The target is the disulphide bond corrector protein DsbC from Hydrocarboniphaga, and the sequence shown may be only one of its domains.

Target sequence: MLAASLMLTAACPADAGSLLKPRDSAPAILPVNDAFQLQPVLWRDGKLDISLDIAPGCYLYRDKIQVEVLEPTGLKLGRVALPPGELHQDEHFGVVRVFRQQLAVQHRVDHPPQRLRIRYQGCAEGLVCYPPQVREVTVESLR

The binder is a nanobody, a single antibody domain that meets its target mainly through three loops, CDR1, CDR2 and CDR3.

Starting binder sequence: EVQLVESGGGLVQAGGSLRLSCVASGIIVEKHYLAWYRQPPGNERDWVATIFKERKYYADSVKGRFTVSRDNAKNTLYLQMNSLEPEDTATYYCWDFFLDIWGQGTLVTVSS

Residues are numbered sequentially along each chain, not by an antibody scheme. The structures and the changes in binding described here were all computed; none was measured.

The site on the target combined strand residues Gln121, Leu127, Val128, Cys129 and Tyr130 with loop residues Ile29, Glu91, His92, Phe93, Gly126, Pro131 and Pro132. Most of it was nonpolar or aromatic, with one acidic residue, Glu91, at the edge of the contacts. In the starting model, the binder's Tyr33 in CDR1 packed against the target's Val128 and Cys129 and hydrogen-bonded to the backbone of Cys129. In CDR2, Phe52 lay against Glu91 and His92, Lys53 and Arg55 formed salt bridges with Glu91, and Tyr57 covered Ile29, Leu127 and Val128 while hydrogen-bonding to the backbone of Gly126. In CDR3, Trp95 packed on Tyr130 and Pro131, Phe97 on His92, Phe93 and Cys129, Phe98 on His92, and Asp100 on Pro132. Framework residues Tyr37, Trp47 and Trp102 added further nonpolar contacts.

## Step 1: positions 32 and 99

The first substitutions were histidine 32 to arginine, in CDR1, and leucine 99 to glycine, in CDR3. Neither original residue held a steady contact with the target.

Introducing the pair gave a predicted improvement in binding, and both substitutions were carried into the parent sequence. The new residues did not touch the target either. Instead, the neighboring Tyr33 gained packing on the target's His92, and Phe98 gained packing on Phe93. The benefit may therefore have been indirect, though the two substitutions cannot be separated.

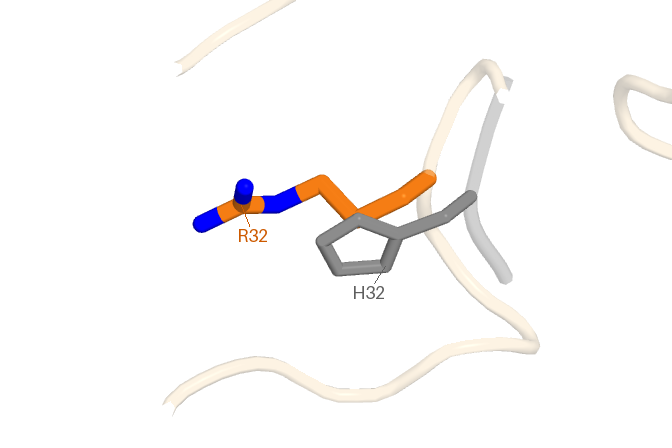
Histidine 32 to arginine, with the old side chain in gray and the new one in orange; target residues would be blue, but none is close enough to be drawn. These views use one predicted model apiece and draw its polar contacts as dashes; the text follows the consensus of the predictions, so the two can differ.

## Step 2: position 97

The next substitution was phenylalanine 97 to tyrosine, in CDR3. In the parent sequence, Phe97 packed against the target's Tyr61, His92, Phe93, Cys123 and Cys129.

As a variant, this one was predicted to be strongly destabilizing for binding, and the parent sequence stayed as it was. The model gave no reliable placement for Tyr97, so its contacts cannot be described. Tyrosine keeps the aromatic ring but adds a polar hydroxyl, which may have been poorly suited to this mostly nonpolar pocket.

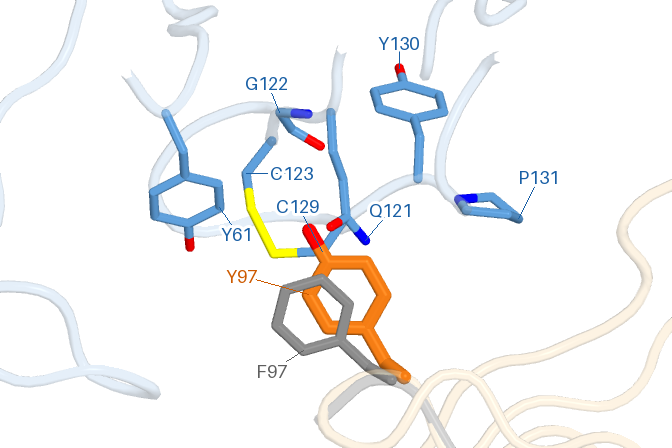
Phenylalanine 97 to tyrosine, laid onto the earlier design's pose, near target residues Tyr61, Cys123, Cys129 and Tyr130.

## Step 3: positions 33 and 98

Two substitutions were made together: tyrosine 33 to threonine and phenylalanine 98 to glycine. Tyr33 packed on the target's His92, Val128 and Cys129 and hydrogen-bonded to the backbone of Cys129. Phe98 packed on Phe93.

Predicted binding affinity following this pair turned out much lower, and neither substitution was kept. No dependable pose was available to show what replaced the old contacts. Threonine is much smaller than tyrosine and glycine has no side chain, so lost packing is a plausible cause, but the shares of the two cannot be told apart.

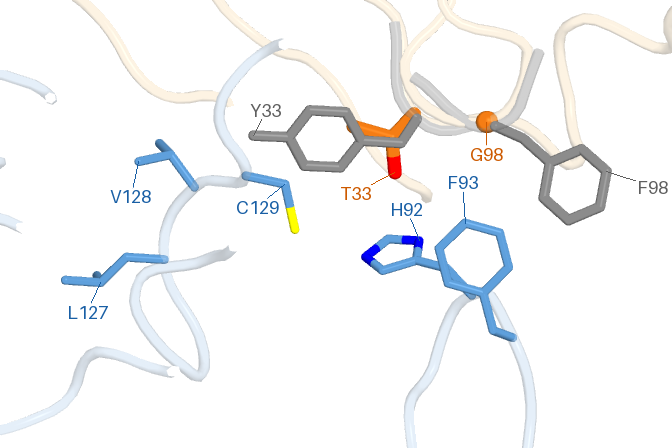
Tyrosine 33 to threonine and phenylalanine 98 to glycine, laid onto the earlier design's pose, near target residues His92, Phe93, Val128 and Cys129.

## Step 4: positions 97 and 98

This step paired phenylalanine 97 to tryptophan with phenylalanine 98 to glycine. Phe97 still lay among the target's Tyr61, His92, Phe93, Cys123 and Cys129, and Phe98 against Phe93.

The predicted outcome for binding was a large decline, so the parent sequence was unchanged. The modelled placement was again too uncertain to read contacts from. Tryptophan is bulkier than phenylalanine and may have fitted poorly, while glycine removed a nonpolar side chain; either or both could have contributed.

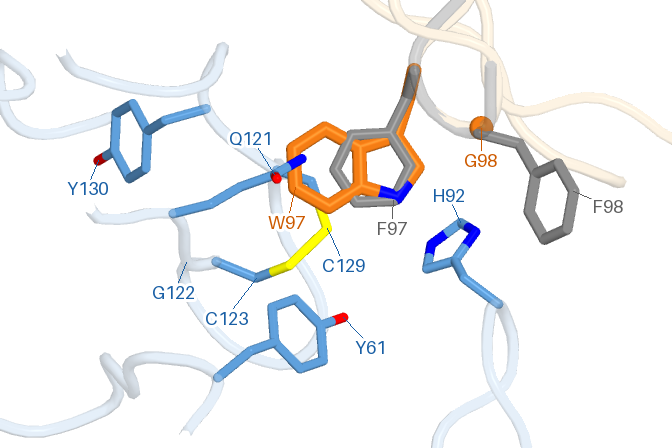
Phenylalanine 97 to tryptophan and phenylalanine 98 to glycine, near target residues Tyr61, His92, Cys123 and Cys129.

## Step 5: positions 52 and 57

Attention moved to CDR2, with phenylalanine 52 to asparagine and tyrosine 57 to lysine. Phe52 packed on the target's Glu91 and His92. Tyr57 packed on Ile29, Leu127 and Val128 and hydrogen-bonded to the backbone of Gly126.

What this pair did to predicted binding was weaken it greatly, and both substitutions were dropped. Asn52 made only faint contact with Glu91 and His92. Lys57 kept Leu127 but lost its other contacts, and the binder's Phe97 lost Tyr61. Exchanging two aromatic rings for polar or charged side chains probably cost nonpolar packing, though the pair does not show which loss mattered more.

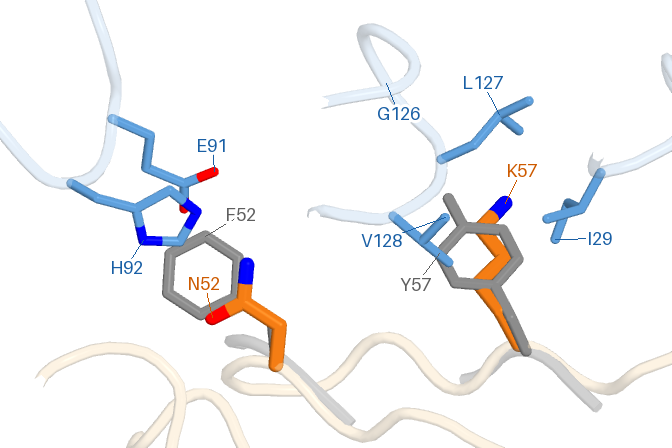
Phenylalanine 52 to asparagine and tyrosine 57 to lysine, near target residues Ile29, Glu91, His92, Gly126, Leu127 and Val128.

## Step 6: position 97

Position 97 was tested again, alone, with phenylalanine 97 to leucine. The parent's Phe97 contacts were those with the target's Tyr61, His92, Phe93, Cys123 and Cys129.

Introducing leucine gave a predicted improvement in binding, and Leu97 entered the parent sequence. It kept His92, Phe93 and Cys129 but gave up Tyr61 and Cys123, and the binder's Lys53 lost its salt bridge with Glu91. A smaller, fully nonpolar side chain may have suited the pocket better, but the contact list, which shrank, does not itself explain the gain.

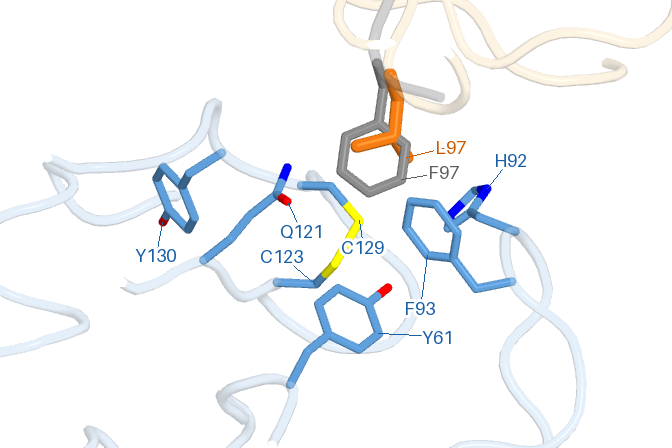
Phenylalanine 97 to leucine, near target residues Tyr61, His92, Phe93, Cys123 and Cys129.

## Step 7: positions 33 and 98

The substitutions here were tyrosine 33 to histidine and phenylalanine 98 to leucine. Tyr33 packed on the target's His92, Val128 and Cys129 and hydrogen-bonded to the backbone of Cys129; Phe98 packed on Phe93.

As a variant, the pair was predicted to be stabilizing for binding, and both substitutions were carried forward. His33 kept the hydrogen bond and the packing on His92 and Cys129, losing only Val128. Leu98 still packed on Phe93, and the binder's Thr50 gained Val128. Both replacements were smaller yet preserved the main contacts, which may be why they were tolerated; why binding should improve is not clear from the contacts.

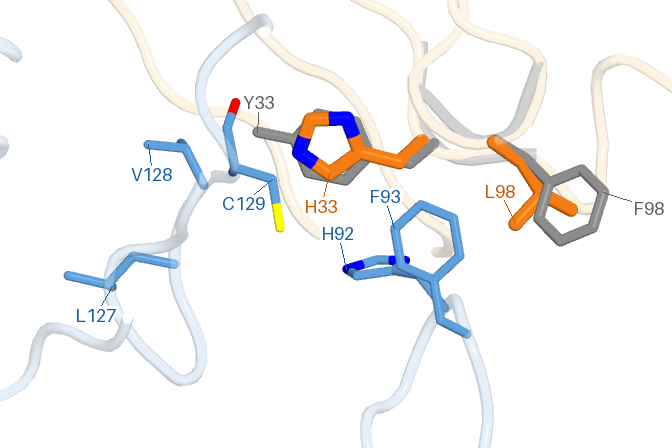
Tyrosine 33 to histidine and phenylalanine 98 to leucine, near target residues His92, Phe93, Val128 and Cys129.

## Step 8: positions 55 and 97

This pair was arginine 55 to valine and leucine 97 to glycine. Arg55 formed a salt bridge with the target's Glu91, and Leu97 packed on His92, Phe93 and Cys129.

Predicted binding affinity following the two substitutions turned out much lower, and the parent sequence was retained. No trustworthy pose emerged. Valine cannot form a salt bridge and glycine cannot supply side-chain packing, so both losses may have counted.

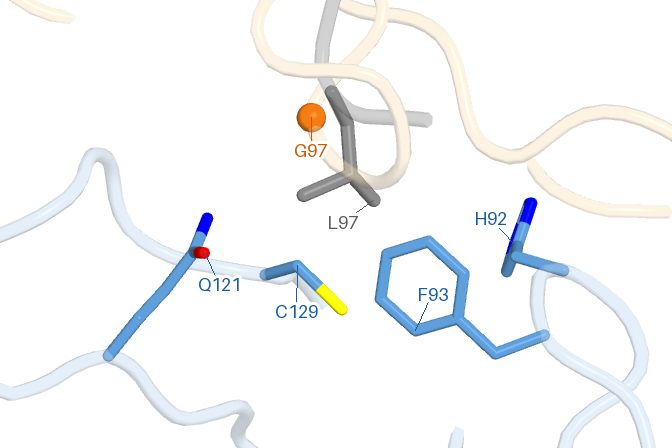
Leucine 97 to glycine, near target residues His92, Phe93, Gln121 and Cys129.

## Step 9: positions 33 and 98

Next came histidine 33 to aspartate and leucine 98 to tyrosine. His33 packed on the target's His92 and Cys129 and hydrogen-bonded to the backbone of Cys129, while Leu98 packed on Phe93.

The predicted outcome for binding was a large decline, and neither substitution was kept. Asp33 held on to His92 but lost both the packing and the hydrogen bond at Cys129. Tyr98 still packed on Phe93. Elsewhere in the binder, Trp95 lost Cys129 and Leu97 lost Phe93, although Lys53 regained its salt bridge with Glu91. The loss of contact around Cys129 is a likely contributor, and the regained salt bridge evidently did not make up for it.

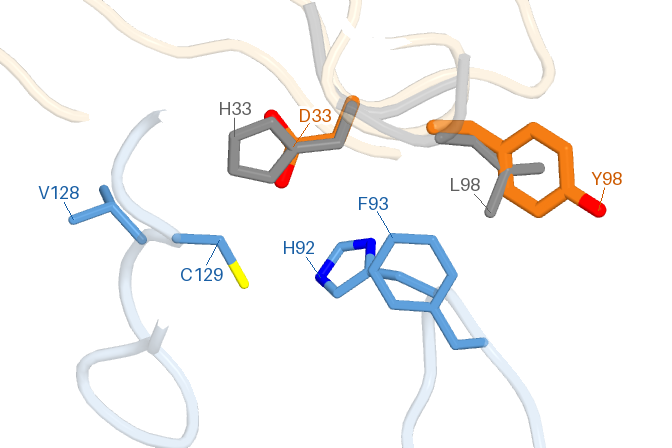
Histidine 33 to aspartate and leucine 98 to tyrosine, near target residues His92, Phe93, Val128 and Cys129.

## Step 10: position 55

Arginine 55 to leucine was tried alone. Arg55 formed a salt bridge with the target's Glu91.

What this substitution did to predicted binding was weaken it, so Arg55 remained. Leu55 made no lasting contact with the target. Leucine carries no charge to pair with the acidic Glu91, and this loss is the simplest explanation.

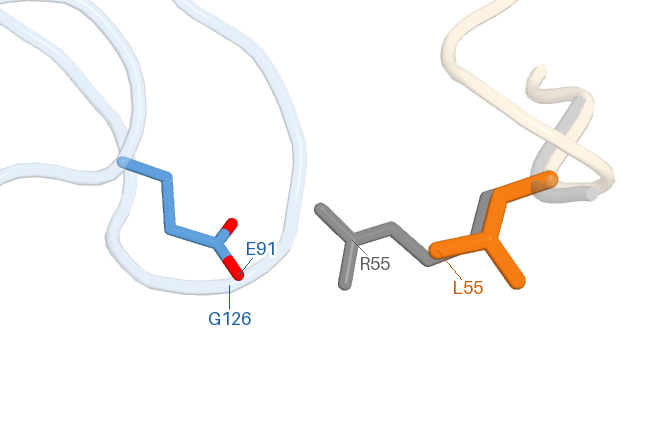
Arginine 55 to leucine, near target residues Glu91 and Gly126.

## Step 11: positions 52 and 97

Here phenylalanine 52 to asparagine was combined with leucine 97 to asparagine. Phe52 packed on the target's Glu91 and His92, and Leu97 on His92, Phe93 and Cys129.

Introducing the pair gave a large predicted decline in binding, and the parent sequence stood. The whole binder shifted on the target: Asn52 only grazed Gln102 and Ala104, while the Asn97 side chain hydrogen-bonded to the backbone of Ala81 and Gln106. His33, Arg55 and Tyr57 lost their polar contacts at the original site. Replacing two nonpolar side chains with polar ones may have loosened the original placement.

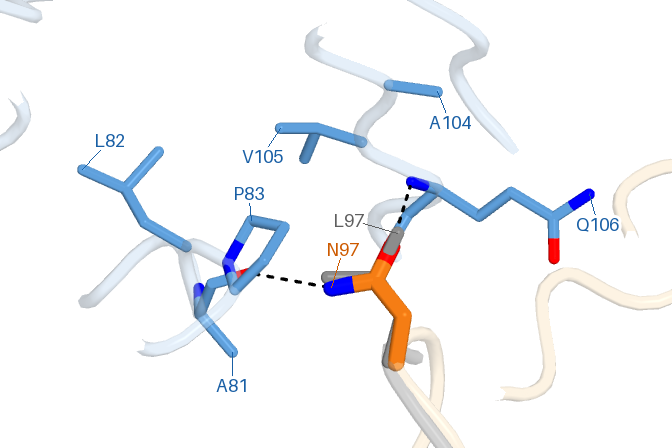
Leucine 97 to asparagine, with the old binder laid onto the new pose, near target residues Ala81, Leu82, Ala104 and Gln106.

## Step 12: positions 33 and 52

This step joined histidine 33 to leucine with phenylalanine 52 to tyrosine. His33 packed on the target's His92 and Cys129 and hydrogen-bonded to the backbone of Cys129; Phe52 packed on Glu91 and His92.

As a variant, the pair was predicted to be strongly destabilizing for binding, and it was set aside. The model could not place it dependably. Leucine's side chain cannot make the hydrogen bond that histidine made, which may have contributed, but the effect of Tyr52 remains unseparated.

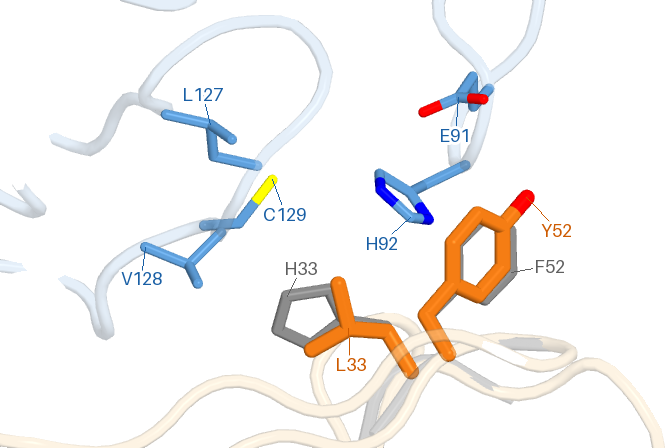
Histidine 33 to leucine and phenylalanine 52 to tyrosine, laid onto the earlier design's pose, near target residues Glu91, His92, Val128 and Cys129.

## Step 13: positions 52 and 57

The substitutions were phenylalanine 52 to histidine and tyrosine 57 to valine. Phe52 packed on the target's Glu91 and His92. Tyr57 packed on Leu127 and Val128 and hydrogen-bonded to the backbone of Gly126.

Predicted binding affinity following this pair turned out lower, and the parent sequence was kept. His52 preserved both contacts. Val57 packed on Ile29 and Val128 but lost Leu127 and the hydrogen bond, which its side chain cannot form. Arg55 gained packing on Gly126 and a hydrogen bond to its backbone, evidently without full compensation.

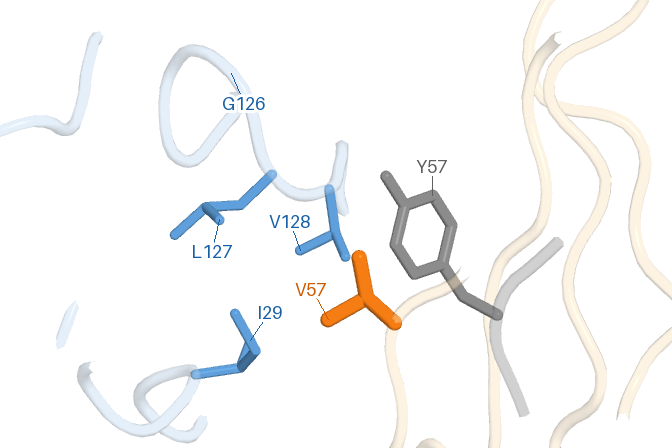
Tyrosine 57 to valine, near target residues Ile29, Gly126, Leu127 and Val128.

## Step 14: positions 55 and 100

Arginine 55 to glutamine was paired with aspartate 100 to serine. Arg55 formed the salt bridge with the target's Glu91, and Asp100 packed on Pro132.

The predicted outcome for binding was a decline, and both original residues stayed. Gln55 had only marginal contact with Gly126, and Ser100 only marginal contact with Pro132; the binder's Trp95 also lost Cys129. Glutamine is polar but uncharged, so it could not replace the salt bridge, a probable part of the loss.

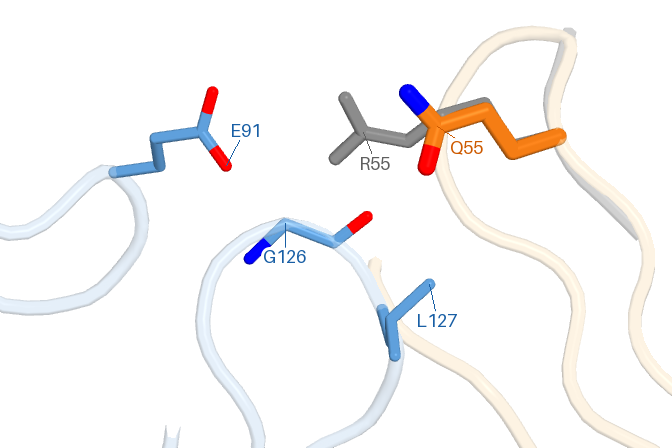
Arginine 55 to glutamine, near target residues Glu91, Gly126 and Leu127.

## Step 15: position 52

Phenylalanine 52 to threonine was tested alone. Phe52 packed on the target's Glu91 and His92.

What threonine did to predicted binding was weaken it, so Phe52 was retained. Thr52 left both residues and made only slight contact with Leu127, and the binder's Arg55 lost its salt bridge with Glu91. Threonine is small and has no aromatic ring, so it probably could not cover the same surface.

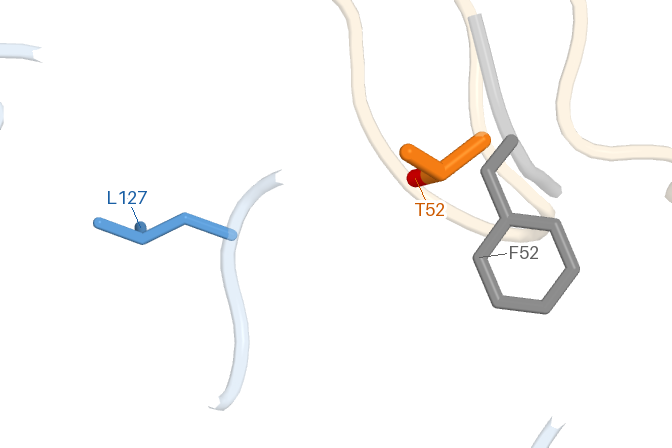
Phenylalanine 52 to threonine, with the old binder laid onto the new pose, near target residue Leu127.

## Step 16: positions 95 and 100

This pair, in CDR3, was tryptophan 95 to isoleucine and aspartate 100 to methionine. Trp95 packed on the target's Cys129, Tyr130 and Pro131, and Asp100 on Pro132.

Introducing the two gave a large predicted decline in binding, and neither was adopted. No pose was firm enough to show new contacts. Isoleucine is smaller than tryptophan and lacks its aromatic surface, which may have cost packing, but the part played by Met100 is unknown.

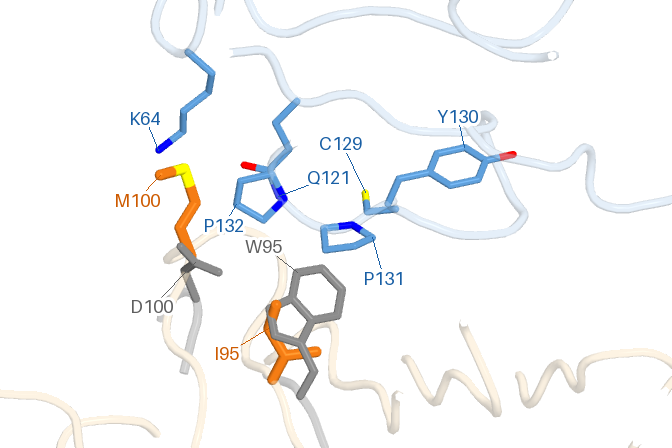
Tryptophan 95 to isoleucine and aspartate 100 to methionine, near target residues Cys129, Tyr130, Pro131 and Pro132.

## What this target wants from a binder

The best design was the parent sequence reached at step 7. It carried Arg32, His33, Leu97, Leu98 and Gly99, and its predicted binding was far better than that of the starting sequence.

Final binder sequence: EVQLVESGGGLVQAGGSLRLSCVASGIIVEKRHLAWYRQPPGNERDWVATIFKERKYYADSVKGRFTVSRDNAKNTLYLQMNSLEPEDTATYYCWDLLGDIWGQGTLVTVSS

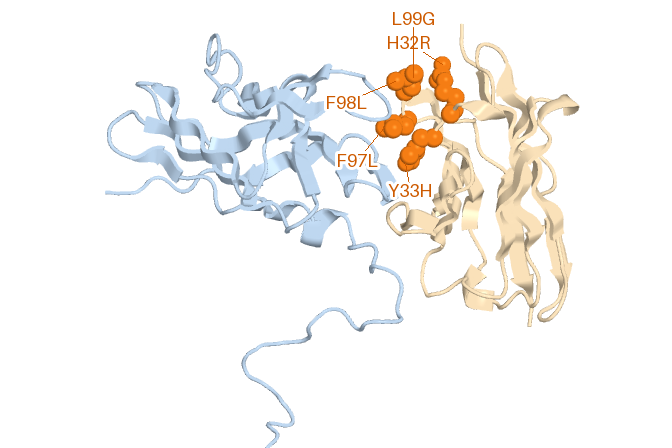
The whole final complex, with the target in pale blue, the binder in pale orange and the side chains that differ from the start as orange spheres.

The predictions favor a compact nonpolar residue at position 97, against the target's His92, Phe93 and Cys129. Leucine surpassed phenylalanine there, and tyrosine alone was much worse; tryptophan, glycine and asparagine also fared badly, but only in pairs. At position 98, leucine beside Phe93 belonged to the best design, though it was never tested alone.

At position 33, the favored side chain packs on His92 and hydrogen-bonds to the backbone of Cys129. Tyrosine and histidine both did so; threonine, aspartate and leucine appeared only in losing pairs, so the case against each is suggestive.

In CDR2, Arg55 is best kept as the partner of Glu91, since leucine alone weakened predicted binding. The Lys53 salt bridge seems less critical, having been absent from the best design. Phe52 is also worth keeping, because threonine alone was worse. Tyr57, Trp95 and Asp100 look valuable where they are, but their replacements were tested only in combination.

In short, the predictions favor nonpolar packing around His92, Phe93 and Cys129, a positive charge facing Glu91, and a hydrogen bond to the Cys129 backbone. They advise against polar substitutions at position 97 and against giving up the charge at position 55.